# A minibinder for the bacterial ATP synthase epsilon chain

## The starting design

The starting design is an 84-residue helical minibinder that lays its first two helices against the strands and loops of its target, the epsilon chain of a bacterial ATP synthase. All structures here are models, and all binding outcomes are predictions drawn from them, not measurements.

Target sequence: MKFFLEIITPERLAYKDEVDMVTAPTARGIIGVLAHHVPLFTRLLDGEVKITKGSEEFFLAIGGGFMEVTKDRVSILVTRAVHARELNEVEIKKAESRARDALSRGVKGAELVEAQSLLRRTLLEMKVVRRKRLVIH

Starting binder sequence: DDDEDDEESEKIHKRALEIYGRQLEFYKKQKDPDLEEVRELAKQLKKLGKAMKKKKVSKSTKNAFKKLFGRVIKFLKKVEKKNQ

Predicted complex (target, then binder):
């Protein structure tokens, strides 16, 4: 049984389809949502979203946000959503290196927050991009 | 090109405002709403507002944003006062 899933960022509609399951990171742990799940609002953490459609799995790296589960659909509103195939491992490694360099220089204030956030994001993105490379049949 | 991008952005902004509005109502029904979740709602709306400034936004959508943001800020202050 499928349900309608949408993943929305302030800039774009990152995903829209009928799917079998979505797995998302919440403050209370990773949850999986199937068709006819009870209504739910929950906060999402930065992390990996897994979408299951038939025999296929799709992975996205997300920034924090919220998930709404209704009778008809699941809506995920997040600050960022990047599909694994959109990720460039070389650019991720460059961004990781810049973040680590900033932290080693002892940056403070907003620059510290940005460096910490960037490091966390790039580590997540590296995990997601490598899932794409490891799917072999 | 520009017209198609504006229409898609308008749909996204309206959809997000609808969901955030239901989220606010969800928190208002809770006996002890979580302060950090209400703060996160306010933060997400602020980010939406910044994204809307980069696009041509209908007067209707801009007014809906202003109304919802005001309601969220008012509610946040109420929750903060209760938690002090």
């Amino acid at each position: 049984m499928k349900f309608f899933l949408e993943i929305i960022t302030p800039e774009r509609l990152a995903y829209k389809d009928e799917v079998d399951m979505v797995t998302a990171p919440t403050a209370r742990g990773i949850i999986g949502v199937l068709a006819h799940h009870v209504p739910l609002f929950t906060r999402l953490l930065d992390g990996e979203v897994k979408i299951t459609k038939g025999s296929e799995e799709f992975f996205l790296a997300i920034g924090g946000g919220f998930m709404e589960v209704t009778k008809d659909r699941v809506s995920i509103l997040v600050t960022r959503a990047v599909h694994a195939r959109e990720l460039n491992e070389v650019e991720i490694k460059k961004a990781e290196s810049r973040a680590r360099d900033a932290l080693s220089r002892g940056v403070k204030g907003a620059e510290l927050v940005e460096a910490q956030s960037l490091l966390r994001r790039t580590l997540l993105e590296m995990k997601v991009v490598r899932r794409k490379r490891l799917v072999i049949h | 090109d520009d017209d198609e991008d504006d229409e898609e952005s308008e749909k996204i902004h309206k959809r997000a405002l609808e969901i955030y509005g239901r989220q606010l109502e969800f928190y208002k029904k809770q006996k002890d709403p979580d302060l950090e979740e209400v703060r996160e709602l306010a933060k997400q709306l602020k980010k939406l507002g910044k994204a809307m400034k980069k696009k041509k936004v209908s007067k209707s959508t801009k007014n809906a944003f202003k109304k919802l943001f005001g309601r969220v800020i008012k509610f946040l202050k109420k929750v903060e006062k209760k938690n002090q």

On the binder's helix 1, Ile12 rests on the target's Arg12 and Leu13, and His13 hydrogen-bonds to the backbone of target Pro10. The binder's Arg15 and Arg22 form salt bridges with target Glu6 and Glu68, respectively. Its Ile19 and Tyr20 cover target Leu77, and its Gln23 and Phe26 meet target Phe41. Helix 2 runs past the target's Arg43, Phe66, Thr79 and Pro10.

Each trial mutates the best binder so far, called the reference, and is compared with it.

## Helix 1 near the target's Ile8 and Leu13

Trial 1 changes alanine 16 to valine, and predicted affinity falls relative to the reference. Ala16 only grazes the target's Leu77. Valine packs against it, but the binder's Arg15 loses its contact with target Ile8. The branched side chain may gain its contact at its neighbor's expense.

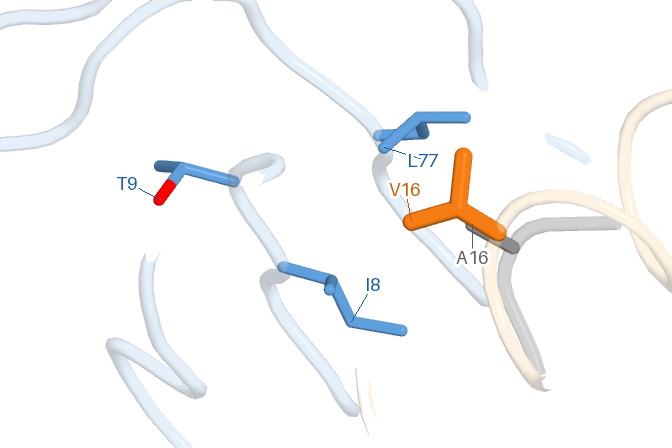
Alanine 16 to valine beside target Ile8, Thr9 and Leu77, with the old side chain gray, the new one orange and target residues blue. These views use one predicted model apiece and draw its polar contacts as dashes; the text follows the consensus of the predictions, so the two can differ.

In trial 2, glutamate 8 to lysine leaves predicted binding about where it was. Glu8 just brushes the target's Leu13, and lysine makes no lasting contact. The position probably lies too far toward the rim for its charge to matter much.

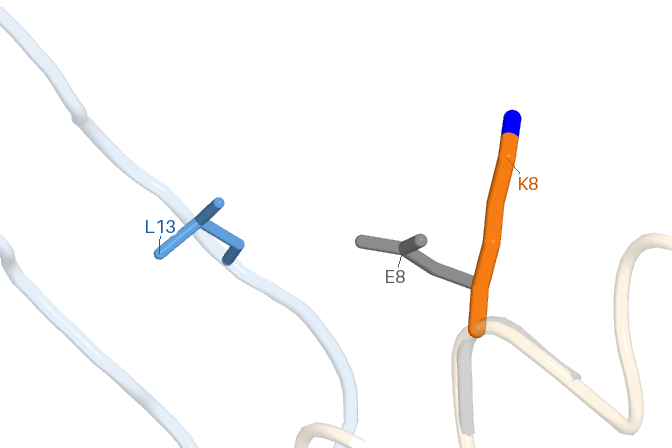
Glutamate 8 to lysine, with target Leu13.

Trial 3, arginine 15 to glycine, greatly decreases the binder's computed affinity. Arg15 pairs with the target's Glu6 and lies against its Ile8, though it also sits near the like charge of target Arg73. Glycine keeps no steady contact, and the binder's Glu40 also comes off target Arg43. The salt bridge and packing appear to be worth much more than any repulsion they bring.

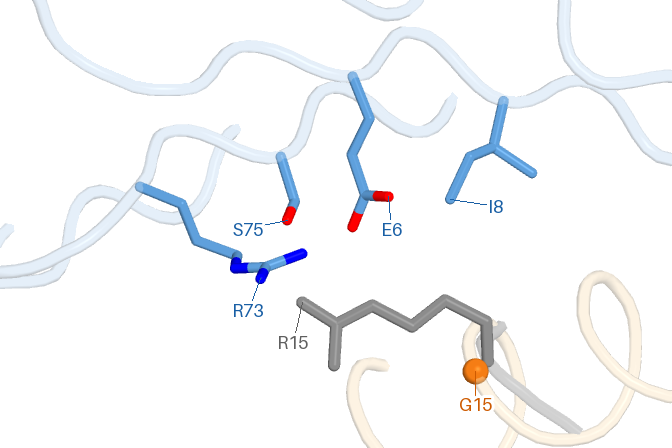
Arginine 15 to glycine, with target Glu6, Ile8, Arg73 and Ser75.

## Around the target's Phe41 and Phe66

Trial 4 takes glutamate 40 to histidine, which by the model's reckoning makes a weaker binder than the reference. From helix 2, Glu40 packs against the target's Arg43 and Phe66. Histidine keeps Arg43 but trades Phe66 for Gly65. Losing the aromatic contact, along with a negative charge beside an arginine, could explain the drop.

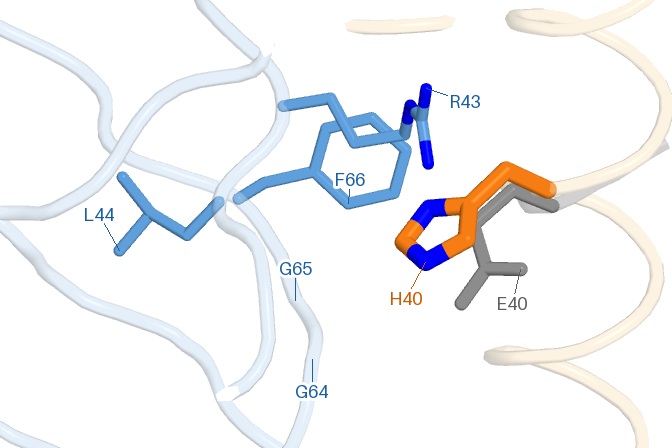
Glutamate 40 to histidine, with target Arg43, Gly65 and Phe66.

Trial 5 combines arginine 22 to glutamine, glutamine 23 to asparagine, phenylalanine 26 to tyrosine and alanine 51 to valine. The modeled interaction loses a great deal of strength. Arg22 packs on target Phe41 and pairs with target Glu68, whereas neutral glutamine scarcely reaches Glu68, and the binder's Ile19 loses that residue too. Asn23 and Tyr26 keep their predecessors' aromatic partners, and Val51 adds target Glu11 to its Pro10 contact. The missing salt bridge is a plausible cause, but the mutations cannot be separated.

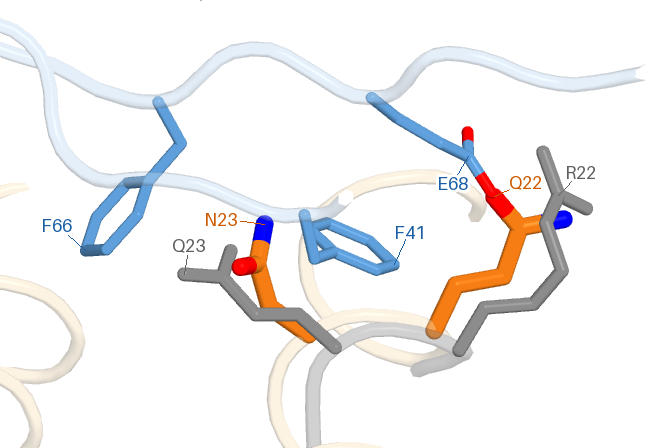
Glutamine 23 to asparagine and arginine 22 to glutamine, with target Phe41, Phe66 and Glu68.

Trial 6 brings alanine 16 to glycine, tyrosine 20 to arginine, arginine 22 to asparagine and glutamine 23 to methionine. Predicted affinity falls steeply. Gly16 still grazes target Leu77, Arg20 still packs on it, and Met23 keeps target Phe41 and Phe66. Asn22 stays on Phe41 but offers target Glu68 a hydrogen bond in place of the salt bridge. That exchange may contribute, as may a charge placed on hydrophobic Leu77 or a glycine loosening the helix.

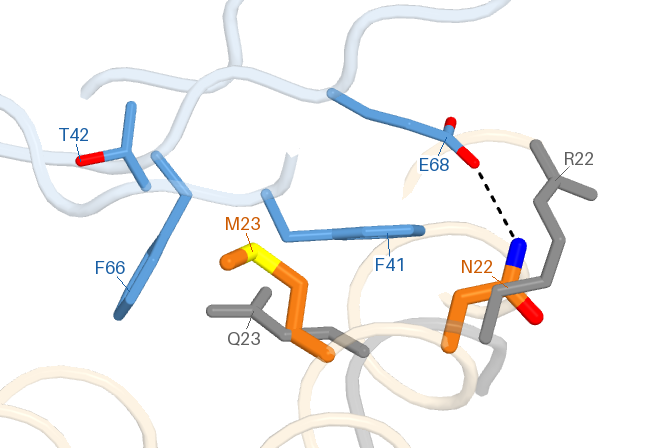
Glutamine 23 to methionine and arginine 22 to asparagine, with target Phe41, Phe66 and Glu68.

In trial 7, glutamine 23 to glycine pushes predicted binding upward. Gln23 lies on the target's Phe41 and Phe66, while glycine hardly touches Phe41. The binder's Tyr27, one helical turn along, now packs on both rings, and its Gln44 gains target Gly65. Removing the side chain seems to make room for an aromatic residue better suited to this patch. Gly23 is carried forward, and this variant becomes the reference.

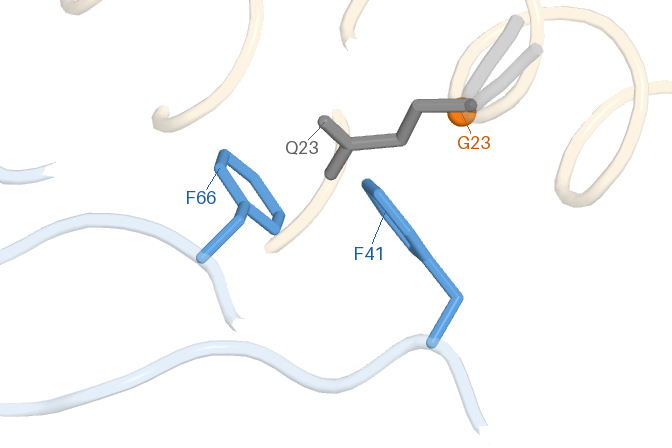
Glutamine 23 to glycine, with target Phe41 and Phe66.

Trial 8, leucine 41 to lysine on helix 2, decreases the binder's expected affinity. Leu41 packs on the target's Phe66. Lysine touches both Phe66 and Gly65, but the binder shifts. Its Glu8 gains a salt bridge with target Lys16, and its Ile19 moves from target Glu68 onto Phe41 and Phe66. Meanwhile its Ile12 leaves target Arg12, and His13 loses the hydrogen bond to target Pro10. A charge seems poorly suited to this hydrophobic spot.

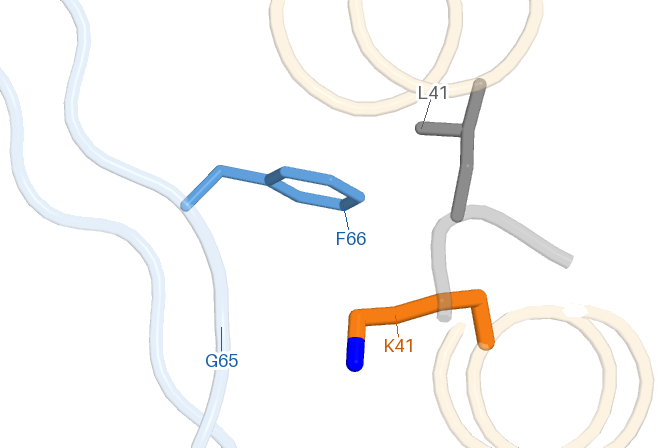
Leucine 41 to lysine, with target Gly65 and Phe66.

Trial 9 makes isoleucine 19 to tyrosine, tyrosine 27 to serine, leucine 41 to aspartate and lysine 47 to isoleucine. The model rates this variant a much weaker binder, and places it differently on the target. Ile19 sits on target Glu68, Ser75 and Leu77, but Tyr19 lands on Ile30 and Ile31. Ser27 leaves the two phenylalanines for target Val38, Leu40 and the backbone of Pro39. Asp41 and Ile47 lose target Phe66 and Thr79, respectively, and find no steady partner. Altering several packing residues together probably removes what holds the original orientation.

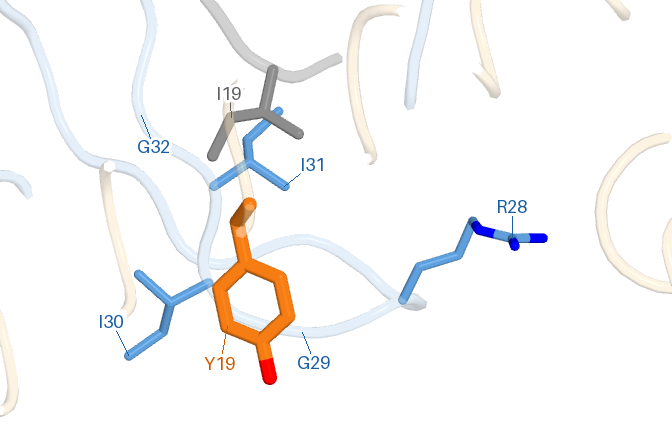
Isoleucine 19 to tyrosine, with the old binder laid onto the new pose near target Ile30 and Ile31.

With phenylalanine 26 to leucine, in trial 10, the predicted interaction loses strength sharply. Phe26 packs against the target's Phe41, and with leucine in its place no reliable binding arrangement emerges. There are thus no new contacts to compare, but the result suggests that this site needs the broad face of a ring, beyond hydrophobicity alone.

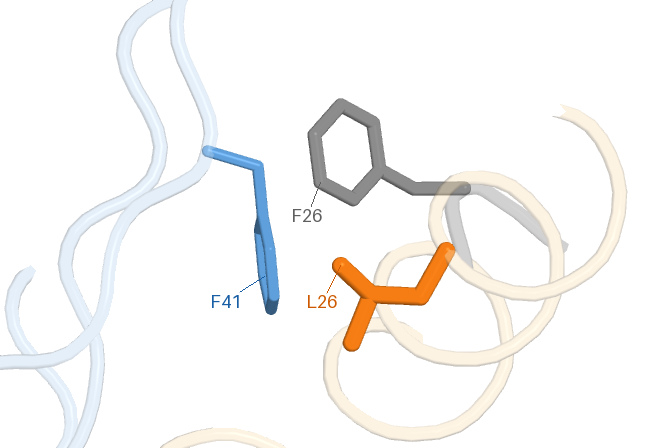
Phenylalanine 26 to leucine beside target Phe41, with the variant laid onto the earlier design's pose.

## Across both helices, from the target's Glu6 to Thr79

Trial 11 changes arginine 15 to valine, and computed affinity falls far below the reference. The salt bridge to target Glu6 disappears, valine only skims target Ile8, and the binder shifts. Valine and glycine both lack arginine's reach and charge, which likely explains their similar outcomes.

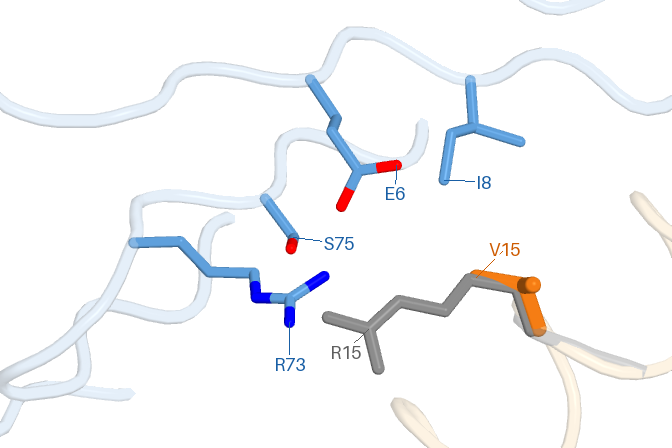
Arginine 15 to valine, with target Glu6, Ile8, Arg73 and Ser75.

In trial 12, glycine 23 to glutamine, lysine 28 to glutamate, glutamine 44 to histidine and asparagine 83 to leucine together push predicted binding downward. Positions 28 and 83 make no steady target contact before or after. His44 keeps glutamine's hydrogen bond to the backbone of target Gly64 and its packing on Gly65 and Phe66, and adds Val78 and Thr79. Gln23 returns to both target phenylalanines, while the binder's Tyr27 loses Phe41 and its Glu40 loses Phe66. This fits crowding at position 23, though the trial does not isolate it.

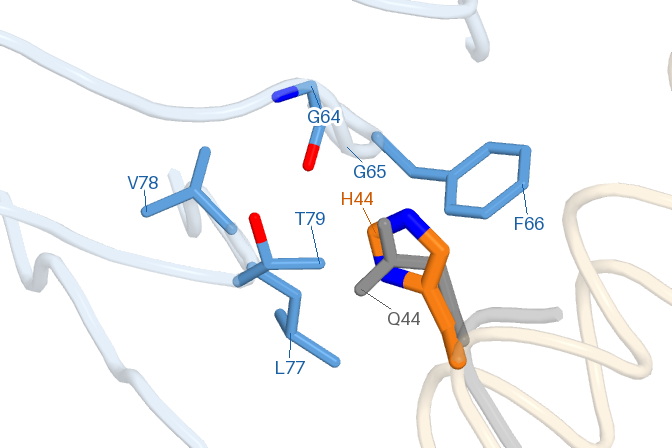
Glutamine 44 to histidine, with target Gly64, Gly65, Phe66, Val78 and Thr79.

Trial 13, glycine 23 to methionine alone, strongly decreases the binder's modeled affinity. Methionine packs on target Phe41 where glycine barely reaches, but the binder shifts. Its Leu41 leaves target Phe66, and its Gln44 loses target Gly64 and Gly65. Even a hydrophobic side chain here seems to act as a wedge, unseating helix 2.

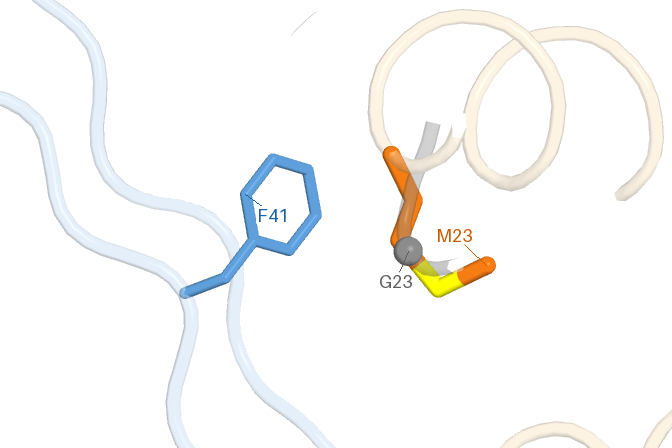
Glycine 23 to methionine, with target Phe41.

Trial 14 combines isoleucine 12 to leucine, arginine 15 to asparagine, tyrosine 20 to tryptophan and glutamate 40 to tyrosine. By the model's reckoning, it binds far more weakly than the reference. Leu12 spreads beyond target Arg12 and Leu13 to Ile8, Pro10 and Glu11, and Trp20 adds target Phe66 to Leu77. Tyr40 keeps target Arg43 and Phe66 and adds backbone hydrogen bonds to Leu44 and Gly65. However, Asn15 retains only a hydrogen bond to target Glu6, and the binder's Gln44 loses target Gly64 and Gly65. Losing Arg15 is a likely contributor, given the earlier trials, and the broader contacts do not compensate.

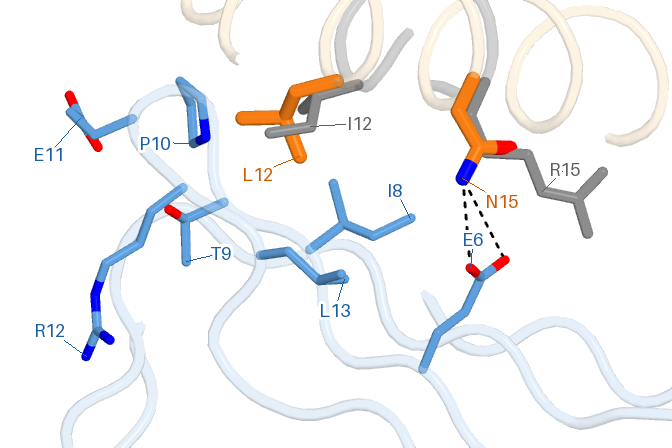
Isoleucine 12 to leucine and arginine 15 to asparagine, with target Glu6, Ile8, Pro10, Arg12 and Leu13.

With lysine 47 to arginine, in trial 15, the predicted interaction keeps roughly the strength of the reference. Both residues pack on the target's Thr79 without forming a salt bridge, so one long, positive side chain apparently serves as well as the other. Lys47 stays in the reference.

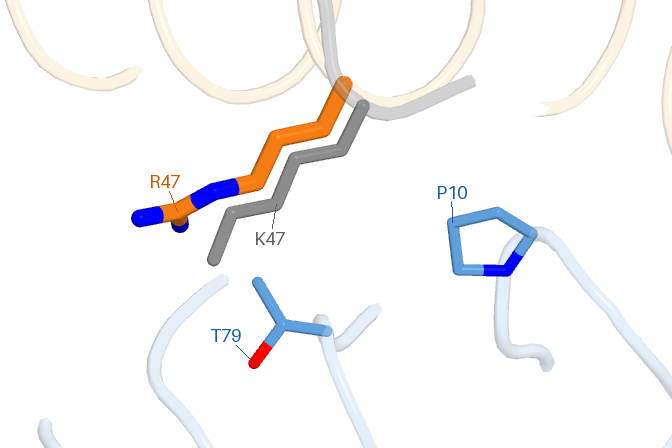
Lysine 47 to arginine, with target Pro10 and Thr79.

Trial 16 makes tyrosine 27 to phenylalanine, glutamate 37 to aspartate, glutamine 44 to asparagine and lysine 47 to leucine. Predicted affinity rises over the reference. Phe27 keeps target Phe41 and Phe66, and Leu47 keeps target Thr79. Asn44 holds Phe66 but gives up target Gly64 and Gly65. Where Glu37 only packs on target Arg43, Asp37 forms salt bridges with both Arg28 and Arg43. Better charge pairing and less polar packing residues could both help, though no mutation can be credited alone. All four are carried forward.

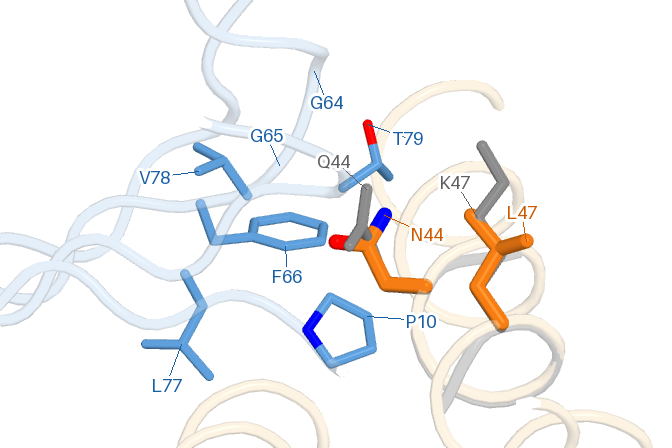
Glutamine 44 to asparagine and lysine 47 to leucine, with target Gly64, Gly65, Phe66 and Thr79.

## The resulting complex

The best design overall is the trial 16 variant, which carries Gly23, Phe27, Asp37, Asn44 and Leu47. It is predicted to bind far better than the starting design, and its interface is modeled with confidence.

Final binder sequence: DDDEDDEESEKIHKRALEIYGRGLEFFKKQKDPDLEDVRELAKNLKLLGKAMKKKKVSKSTKNAFKKLFGRVIKFLKKVEKKNQ

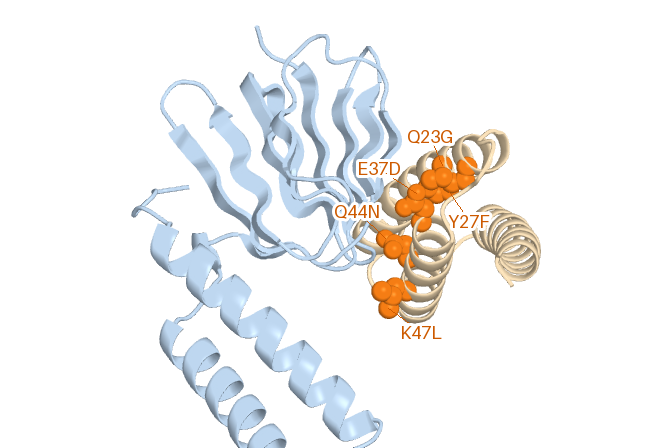
The whole final complex, with the target pale blue, the binder pale orange and side chains that differ from the start as orange spheres.

## What the target wants from a binder

The predictions favor aromatic and hydrophobic cover for the target's Phe41 and Phe66, supplied by rings at binder positions 26 and 27 and leucine at 41. Glycine at 23 appears to give that packing room. Nearby, the binder's Ile19 and Tyr20 cover target Leu77, with a small alanine at 16 preferred to valine.

Around this patch, the predictions favor complementary charges. Binder Arg15 pairs with target Glu6, and binder Arg22 with target Glu68, although Arg22 is never tested alone. The binder's acidic residues at 34, 37 and 40 face the target's Arg28 and Arg43. At the edge, binder His13 hydrogen-bonds to the backbone of target Pro10, while Leu48 and Ala51 pack on that proline. Positions 8 and 47 look more tolerant.

The changes to avoid are a short, neutral side chain at binder position 15, bulk at 23, loss of the ring at 26, histidine at 40 and a charge at 41. Extra contacts at one position tend not to improve predicted binding when they displace contacts elsewhere.